The starting design is an antibody Fv set against an ArsR/SmtB family metalloregulatory transcription factor from Mycolicibacter. Its heavy and light chains are called HC and LC, and each is numbered sequentially rather than by an antibody scheme. All structures and effects here are computational, with predictions rather than assays deciding each outcome.

Target sequence: MSRDEAERIAKLFKALADPTRVQLLGLLRGRPGGECGYDMTGPLGISQPSVSYHVKVLHEAGLVTRERRGSWVFYRICEERLAEIRRVAGLTSPGTTT

Starting design: VH: EVQLQESGPSLVKPSQTLSLTCSVTGDSISYYSWSWIRKFPGNKLEYMGYISIYGKTKYHPSLKSRISITRDTSKNQHYLQLSSVTTEDTATYYCANWNLEYWGEGTLVTVSA VL: DIVLTQSPATLSVTPGDSVSLSCRASQSVDIMLHWYQQKSHESPRLLIKYANMLESGIPSRFSGSGSGTDFTLSINSVETEDFGMYFCQQRLEPLHTFGGGTKLEIK

Predicted structure:
């Protein structure tokens, strides 16, 4: 793995190094069509600004995509980036079984 | 796929506590928020409340003093308790995820003497 | 409290007709409105999210429109399996209230 690849992957792991962001990803994985940022406040029991902060961190790392619809923002998980994390952690590499 | 099933008594006497269980299969309940909804005779739906991923609850104001929603992640179940029931609490009770994408089959609870 | 008023209460149609069901909110809910179908002896089923987003697996003859206070569920060419109850639900304020429902029945 190149140094550049290692730095990119480290940013993915840093974005996941927070309990709230782990739970946010879990919520979004249950909704492959996406979820409105406002609708995540209830399930998480946190404020709108807190949701906005955490999804911004995930978005800047490439773990989620976003789409604006009027005054609302919808988020979807980027499964390609999650698969990359699984691969680096040795969970789904080719020729490897548990 | 996520599946939900309500269980509990179909007949409850006035002044008692109604207790229902929602059993979930297909995923861990710890990753979601869960709702309880009831449908009265006459086809009126009432959103009763929810429990968040973090275990925080929010309840319909008319039920606030009588309702409790809890969960047991080790059993993959969540629960509804409604105390001091009257005949006006006769309804079909549903559990669902917070977005109401997955619903249980519903269970009719009759409150009568 | 946000009150949702659905009209008509009952709508009688012949299969093949196209229909529109109304939901009016007492105050703006922006696009935070969902539509559900409930057939006899079944659990409610989510049809439309956020006013106009068709849920996966729902036939394309269903569509939703509106924002703010006035919302419409449209069914192009009603099929026999479409008869039943239809509910709107607001999701802007917690404890997401439901409308009183519209019964779609065969004429």
């Amino acid at each position: 793995m190149s140094r550049d690849e290692a730095e990119r992957i480290a940013k993915l792991f840093k974005a996941l190094a927070d309990p709230t962001r782990v739970q946010l990803l879990g919520l979004l994985r249950g909704r492959p069509g996406g979820e409105c940022g406002y609708d995540m406040t209830g399930p998480l029991g946190i404020s709108q600004p807190s949701v906005s902060y955490h999804v911004k961190v995930l978005h800047e790392a490439g773990l989620v995509t976003r789409e604006r619809r009027g005054s609302w923002v919808f988020y979807r998980i980027c499964e390609e980036r999650l698969a990359e994390i699984r691969r680096v952690a040795g969970l789904t590499s080719p020729g490897t079984t548990t | 796929e996520v599946q939900l099933q309500e269980s509990g008594p179909s007949l409850v006497k006035p002044s008692q506590t109604l207790s229902l269980t929602c059993s979930v299969t297909g995923d861990s309940i710890s990753y979601y928020s869960w709702s309880w909804i009831r449908k009265f005779p006459g086809n009126k739906l009432e959103y009763m409340g929810y429990i968040s991923i973090y275990g925080k609850t929010k309840y319909h104001p008319s039920l606030k003093s009588r309702i409790s929603i809890t969960r047991d992640t080790s059993k993959n179940q969540h629960y509804l308790q409604l105390s001091s029931v009257t005949t006006e609490d006769t309804a079909t009770y549903y559990c669902a995820n917070w977005n109401l994408e997955y619903w249980g089959e519903g269970t009719l609870v009759t409150v009568s003497a | 409290d946000i009150v949702l008023t659905q009209s008509p209460a009952t709508l009688s149609v012949t299969p093949g007709d196209s229909v529109s069901l109304s939901c009016r909110a007492s105050q703006s809910v922006d696009i935070m409105l969902h539509w559900y179908q409930q057939k006899s002896h079944e659990s409610p089923r989510l049809l439309i999210k956020y006013a106009n987003m068709l849920e996966s697996g729902i036939p394309s003859r269903f569509s939703g429109s509106g924002s703010g206070t006035d919302f419409t569920l449209s069914i192009n060419s009603v099929e026999t399996e479409d008869f039943g109850m239809y509910f709107c639900q607001q999701r802007l304020e917690p404890l997401h209230t439901f409308g009183g429902g519209t019964k779609l029945e065969i004429k």

The HC gathers around a helical stretch of the target, with HC Ser33, Tyr50, Ser52, Ile53 and Trp98 resting on target Gly42 or Pro43. Nearby, HC Tyr54 reaches target Gln23, and HC Asn99 meets target Arg31 and Glu35. The LC covers the strand residues Arg69, Trp72 and Phe74 of the target, while LC Tyr50 and Leu92 hydrogen-bond to target Asp39 and Tyr38, respectively. Each mutant is compared with the parent sequence, meaning the best design so far.

With HC Y50F in place, predicted binding stays level. Phenylalanine lies against target Gly42 just as tyrosine does, which suggests that the hydroxyl adds little in this CDR-H2 position. The parent sequence is kept.

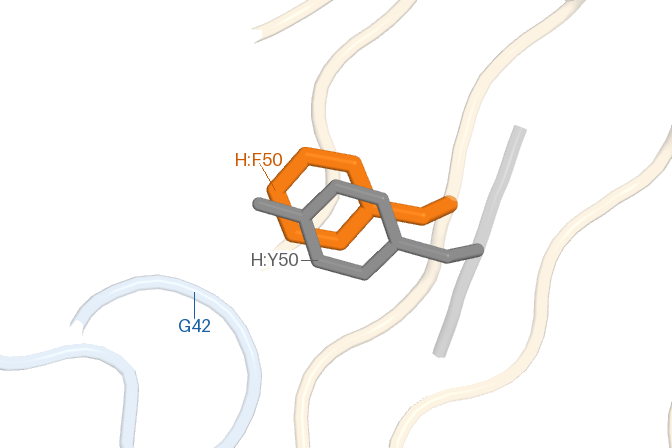
HC Y50F beside target Gly42, with the old side chain in gray, the new one in orange and the target in blue. Each close-up shows one of several predicted models, with close polar atoms joined by dashes; only those that persist from model to model count as bonds in the text.

The HC Y32N, HC I53Y and LC Y50W variant is predicted to keep its affinity. HC position 32 has no steady contact either way. HC Tyr53 retains the backbone hydrogen bond to target Pro43 but leans on Gln23 and Leu44. LC Trp50 still covers target Cys36 and Phe74, trading hydrogen bonds to Glu35 and Asp39 for one with the Arg69 backbone. Gains and losses may cancel, and none of the changes is carried forward.

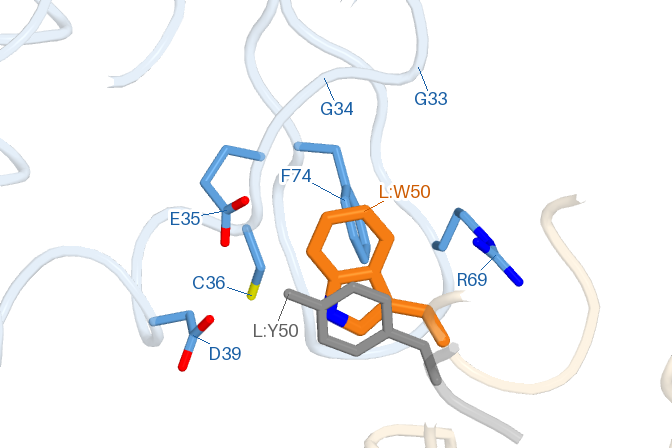
LC Y50W among target Glu35, Cys36, Asp39, Arg69 and Phe74.

With HC Y32R, the modelled complex seems more tightly bound. The tyrosine in CDR-H1 has no steady partner, whereas arginine just reaches target Gly30. Its long, positive side chain could suit the backbone carbonyls around that loop, although so faint a contact does not explain the gain by itself. This mutant becomes the parent sequence.

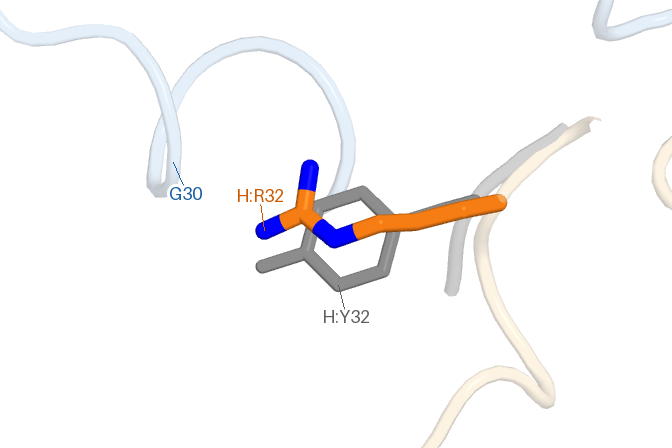
HC Y32R near target Gly30.

Introduce HC I53Y on its own and the prediction is a decline in binding. Isoleucine nestles against target Leu27 and Pro43, with a backbone hydrogen bond to the latter. Tyrosine gives these up and lies on Leu44 and Gly45, while HC Trp98 loses its bond to the target Asp39 backbone. The ring, tolerated earlier alongside other changes, seems to shift the fit in this background. Isoleucine stays.

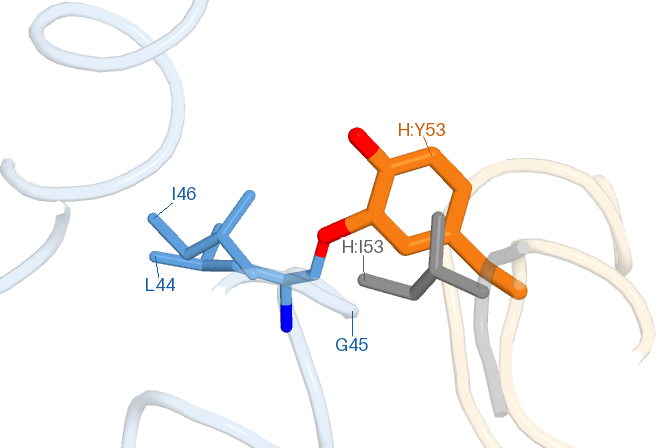
HC I53Y near target Leu44, Gly45 and Ile46, with the old binder laid onto the new pose.

With HC S52N in place, predicted binding rises. Both residues touch target Pro43, so the differences appear elsewhere: HC Ile53 adds packing on target Gln23 and Leu44, and HC Asn99 gains a hydrogen bond to target Arg31. A compact amide may help seat CDR-H2 against the end of the target helix. The change joins the parent sequence.

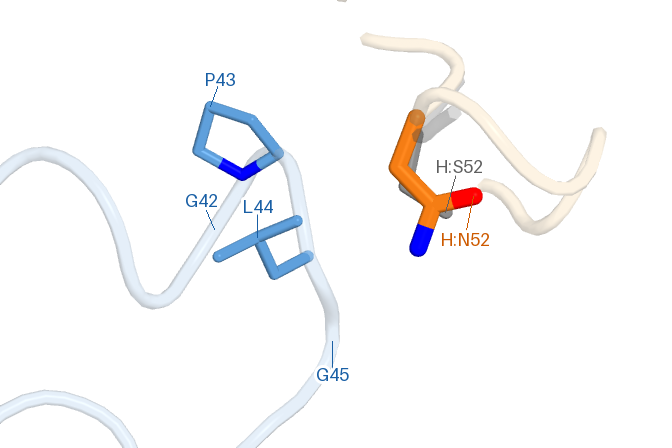
HC S52N beside target Gly42, Pro43, Leu44 and Gly45.

The variant combining HC R32H, HC Y50R and LC L92V loses a great deal of predicted affinity. In the current parent, HC Arg32 hydrogen-bonds to the backbone of target Gly26 and Leu27, but histidine only grazes Pro43. HC Arg50 leaves target Gly42, and LC Val92 has no steady hold on Tyr38 or Trp72. Separate parts of the interface give way together, so no single change can take the blame, and all are dropped.

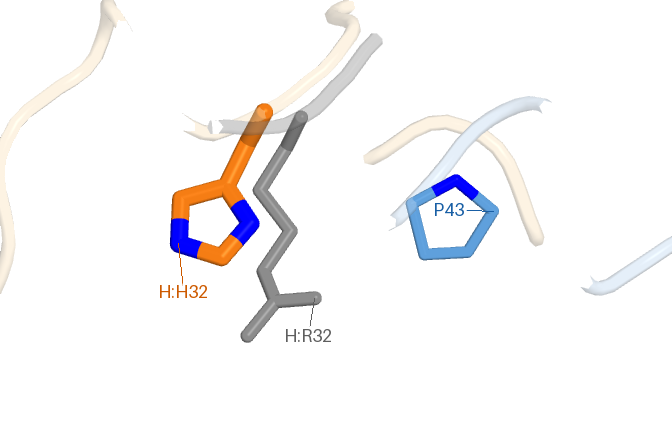
HC R32H near target Pro43, with the old binder laid onto the new pose.

With LC L92V alone, the complex seems more loosely bound in the prediction. The backbone hydrogen bond from this CDR-L3 position to target Tyr38 survives, but the packing on Tyr38 and Trp72 disappears. Valine is probably too short to reach those rings, so leucine remains. The loss is smaller than in the preceding mutant, implying that the HC changes there also cost something.

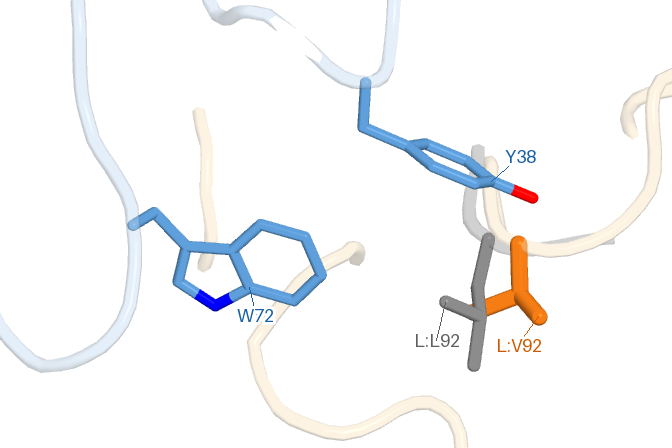
LC L92V beside target Tyr38 and Trp72.

Introduce HC S33R, HC N52D and LC I31T together and what you get is a steep decline in predicted binding. The mutant cannot be placed on the target with confidence, so its contacts cannot be read. In the parent, HC Ser33 and Asn52 both touch target Pro43, and LC Ile31 covers Trp72 and Phe74. Crowding charges around the proline is a plausible cause, though this combination cannot establish it. The parent sequence stands.

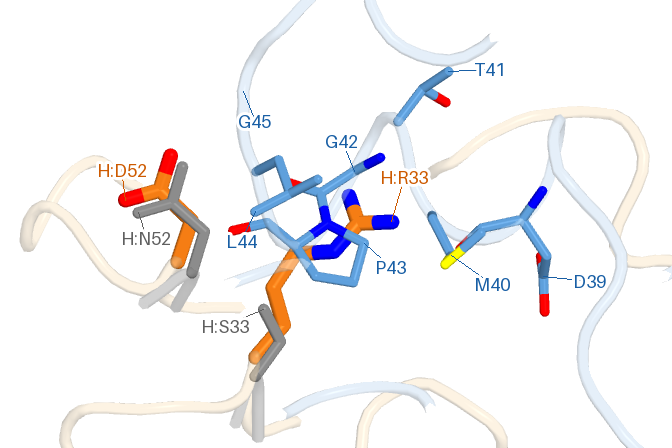
HC S33R and N52D near target Asp39 through Gly45, with the mutant laid onto the earlier design's pose.

With LC Y50V in place, predicted binding falls sharply. This CDR-L2 tyrosine spans target Cys36 and Phe74 and hydrogen-bonds to Asp39, whereas valine keeps only Phe74. Since tryptophan was tolerated here in a combined mutant, the position appears to need the reach of a large aromatic side chain. Tyrosine is retained.

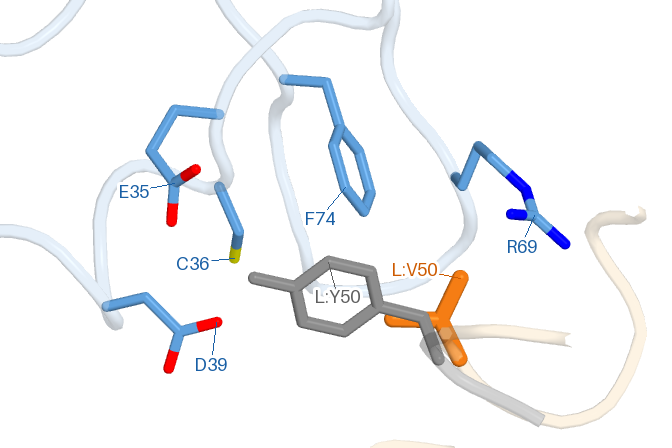
LC Y50V among target Glu35, Cys36, Asp39, Arg69 and Phe74.

The HC I53V variant is expected to keep its affinity. Valine no longer touches target Gln23, but it preserves the packing on Pro43 and Leu44 and the backbone bond to Pro43. A compact, branched side chain seems sufficient for this greasy patch. With nothing gained, the parent keeps isoleucine.

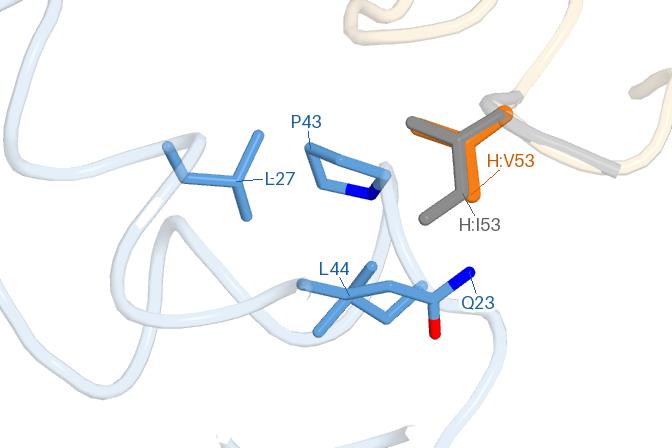
HC I53V beside target Gln23, Leu27, Pro43 and Leu44.

With HC Y54N, the modelled complex seems more tightly bound. Tyrosine lies on target Gln23 and Leu44 and hydrogen-bonds to Gln23. Asparagine gives up the packing, keeps that bond and adds one to the Leu44 backbone, while neighboring HC Ile53 moves from target Leu44 to Leu27. A short polar group may suit this edge better than a ring, and the change is carried forward.

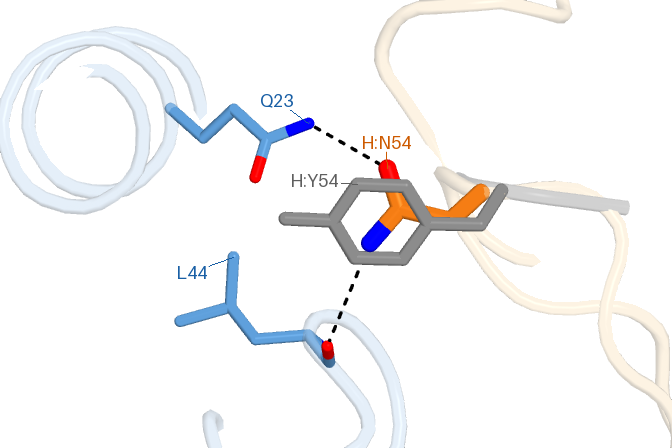
HC Y54N beside target Gln23 and Leu44.

Introduce HC Y50G and the prediction is a decline in binding. Removing the side chain uncovers target Gly42, and HC Ile53 slips off target Leu27 and Pro43. New backbone bonds elsewhere apparently fail to compensate. Read alongside the phenylalanine mutant, this points to the ring as the useful part of HC Tyr50, which stays.

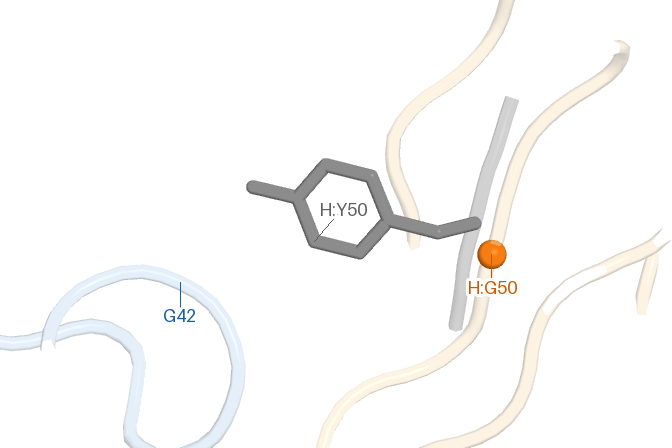
HC Y50G beside target Gly42.

With HC N99Y in place, predicted binding stays level. The CDR-H3 asparagine hydrogen-bonds to target Arg31 and Glu35, while tyrosine rests against both and against Asp39. Broader packing seems to make up for the lost polar contacts without exceeding them, so the parent sequence is unchanged.

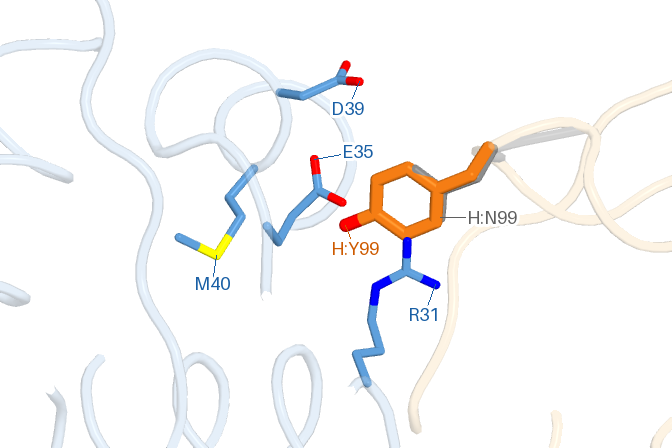
HC N99Y among target Arg31, Glu35, Asp39 and Met40.

The HC I53L, HC N99E and LC D30S variant loses predicted affinity. HC Leu53 keeps the contacts of isoleucine and adds target Gln23, and LC Ser30 holds target Trp72 as aspartate does. HC Glu99, however, loses the bonds to target Arg31 and Glu35. An acid near Glu35 and Asp39 is the likeliest culprit, although that change is not tested alone. None is adopted.

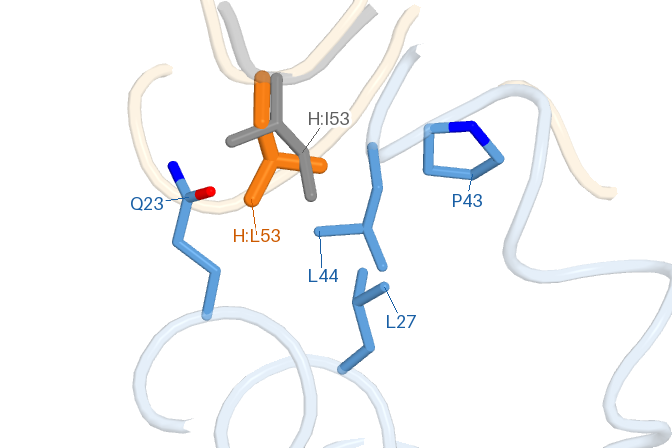
HC I53L beside target Gln23, Leu27, Pro43 and Leu44.

With HC N52L, the complex seems far more loosely bound in the prediction. In this parent, asparagine packs on target Pro43 and hydrogen-bonds to the Gly42 backbone. Leucine has a similar shape but no polar group, and it only brushes these residues. HC Arg32, Asn54 and Trp98 also lose hydrogen bonds to the target, suggesting that the amide helps position the surrounding loops. Asparagine is kept.

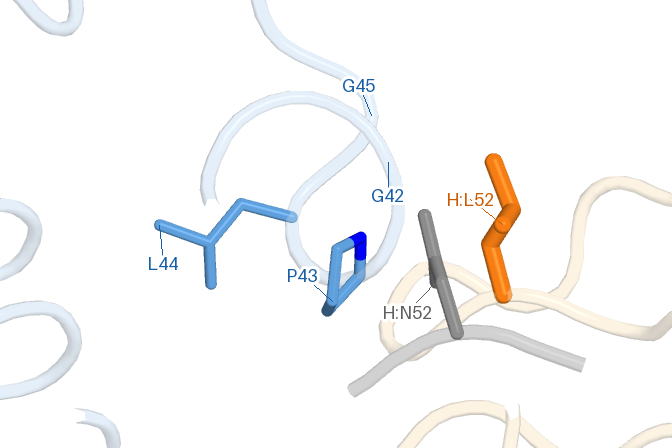
HC N52L beside target Gly42, Pro43, Leu44 and Gly45.

Introduce LC D30E, I31T and P94K and what you get is a predicted improvement in binding. In CDR-L1, Glu30 largely lets go of target Trp72, while Thr31 swaps packing on that residue for a hydrogen bond. In CDR-L3, Pro94 has no steady contact, but Lys94 hydrogen-bonds to target Tyr38 and Thr41 and lies along Thr41 and Gly42. The lysine's reach is an appealing explanation, yet the credit belongs to the set. All three changes enter the parent sequence.

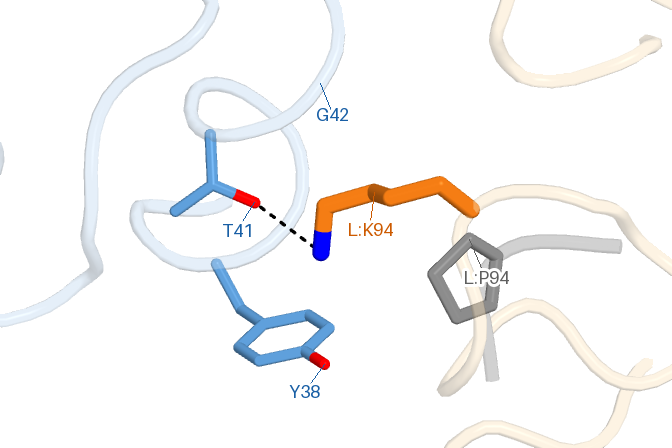
LC P94K beside target Tyr38, Thr41 and Gly42.

With HC R32P, HC E101T and LC T31Y in place, predicted binding falls. HC Pro32 touches target Leu27 but cannot reproduce the arginine's hydrogen bonds to the backbone of Gly26, Leu27 and Arg29. HC Thr101 reduces a salt bridge with target Arg31 to simple contact, and LC Tyr31 leaves target Trp72 for Arg69. Each change trades a polar interaction for packing, and any could contribute to the loss. The parent sequence stands.

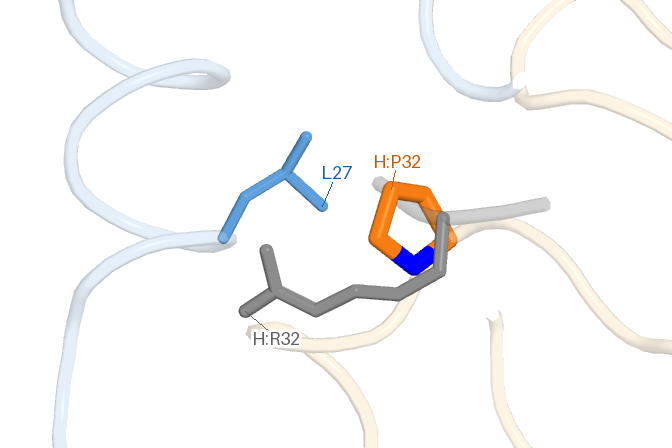
HC R32P near target Leu27, with the old binder laid onto the new pose.

The HC S33D variant loses much of its predicted affinity. Aspartate touches target Pro43 as serine does, but HC Arg32 loses its bond to the target Arg29 backbone and HC Trp98 its bond to the Asp39 backbone. HC Glu101 also ends up near the like charge of target Glu35. A charge confined against the nonpolar proline probably unsettles its surroundings, so serine stays.

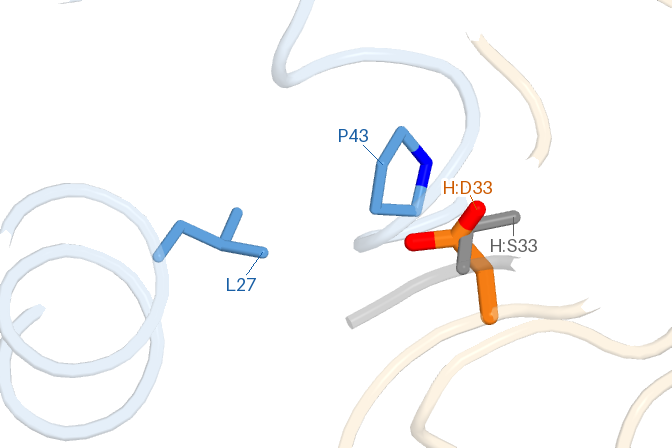
HC S33D beside target Leu27 and Pro43.

The best design overall carries HC Y32R, S52N and Y54N with LC D30E, I31T and P94K. Its interface is modelled with confidence, and it is predicted to bind far better than the starting design.

Final design: VH: EVQLQESGPSLVKPSQTLSLTCSVTGDSISYRSWSWIRKFPGNKLEYMGYININGKTKYHPSLKSRISITRDTSKNQHYLQLSSVTTEDTATYYCANWNLEYWGEGTLVTVSA VL: DIVLTQSPATLSVTPGDSVSLSCRASQSVETMLHWYQQKSHESPRLLIKYANMLESGIPSRFSGSGSGTDFTLSINSVETEDFGMYFCQQRLEKLHTFGGGTKLEIK

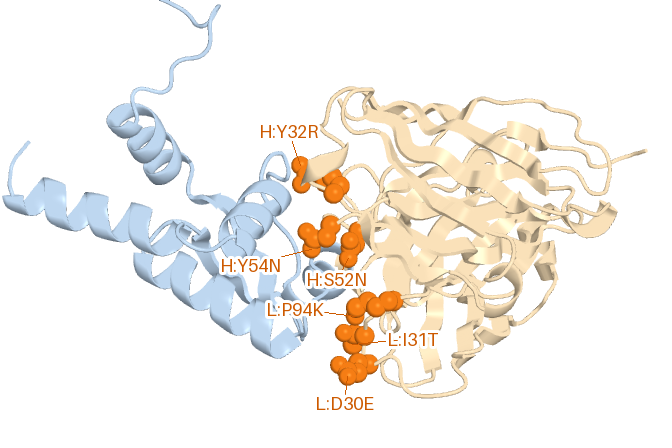
The whole final complex, with the target in pale blue, the binder in pale orange and the side chains that differ from the start as orange spheres.

The predictions favor a close, uncharged fit around target Gly42 and Pro43. That means a small serine at HC 33, an aromatic ring at HC 50, asparagine at HC 52 and a compact isoleucine or valine at HC 53, with HC Trp98 alongside in every design. At the edges, they favor side chains that reach polar partners: HC Arg32 for the target backbone around Gly26 to Arg29, and HC Asn54 for target Gln23. HC 99 accepts either asparagine or tyrosine against target Arg31 and Glu35.

On the LC, they favor a large aromatic residue at position 50 across target Cys36 and Phe74, and leucine at position 92 against target Tyr38. LC Glu30, Thr31 and Lys94 are supported only as a group. The changes to avoid are an acid at HC 33, a nonpolar replacement for the amide at HC 52, a bulky ring introduced alone at HC 53, and shorter side chains that fail to reach the target from HC 50, LC 50 or LC 92. An acid at HC 99 is also suspect, on the weaker evidence of a combined mutant.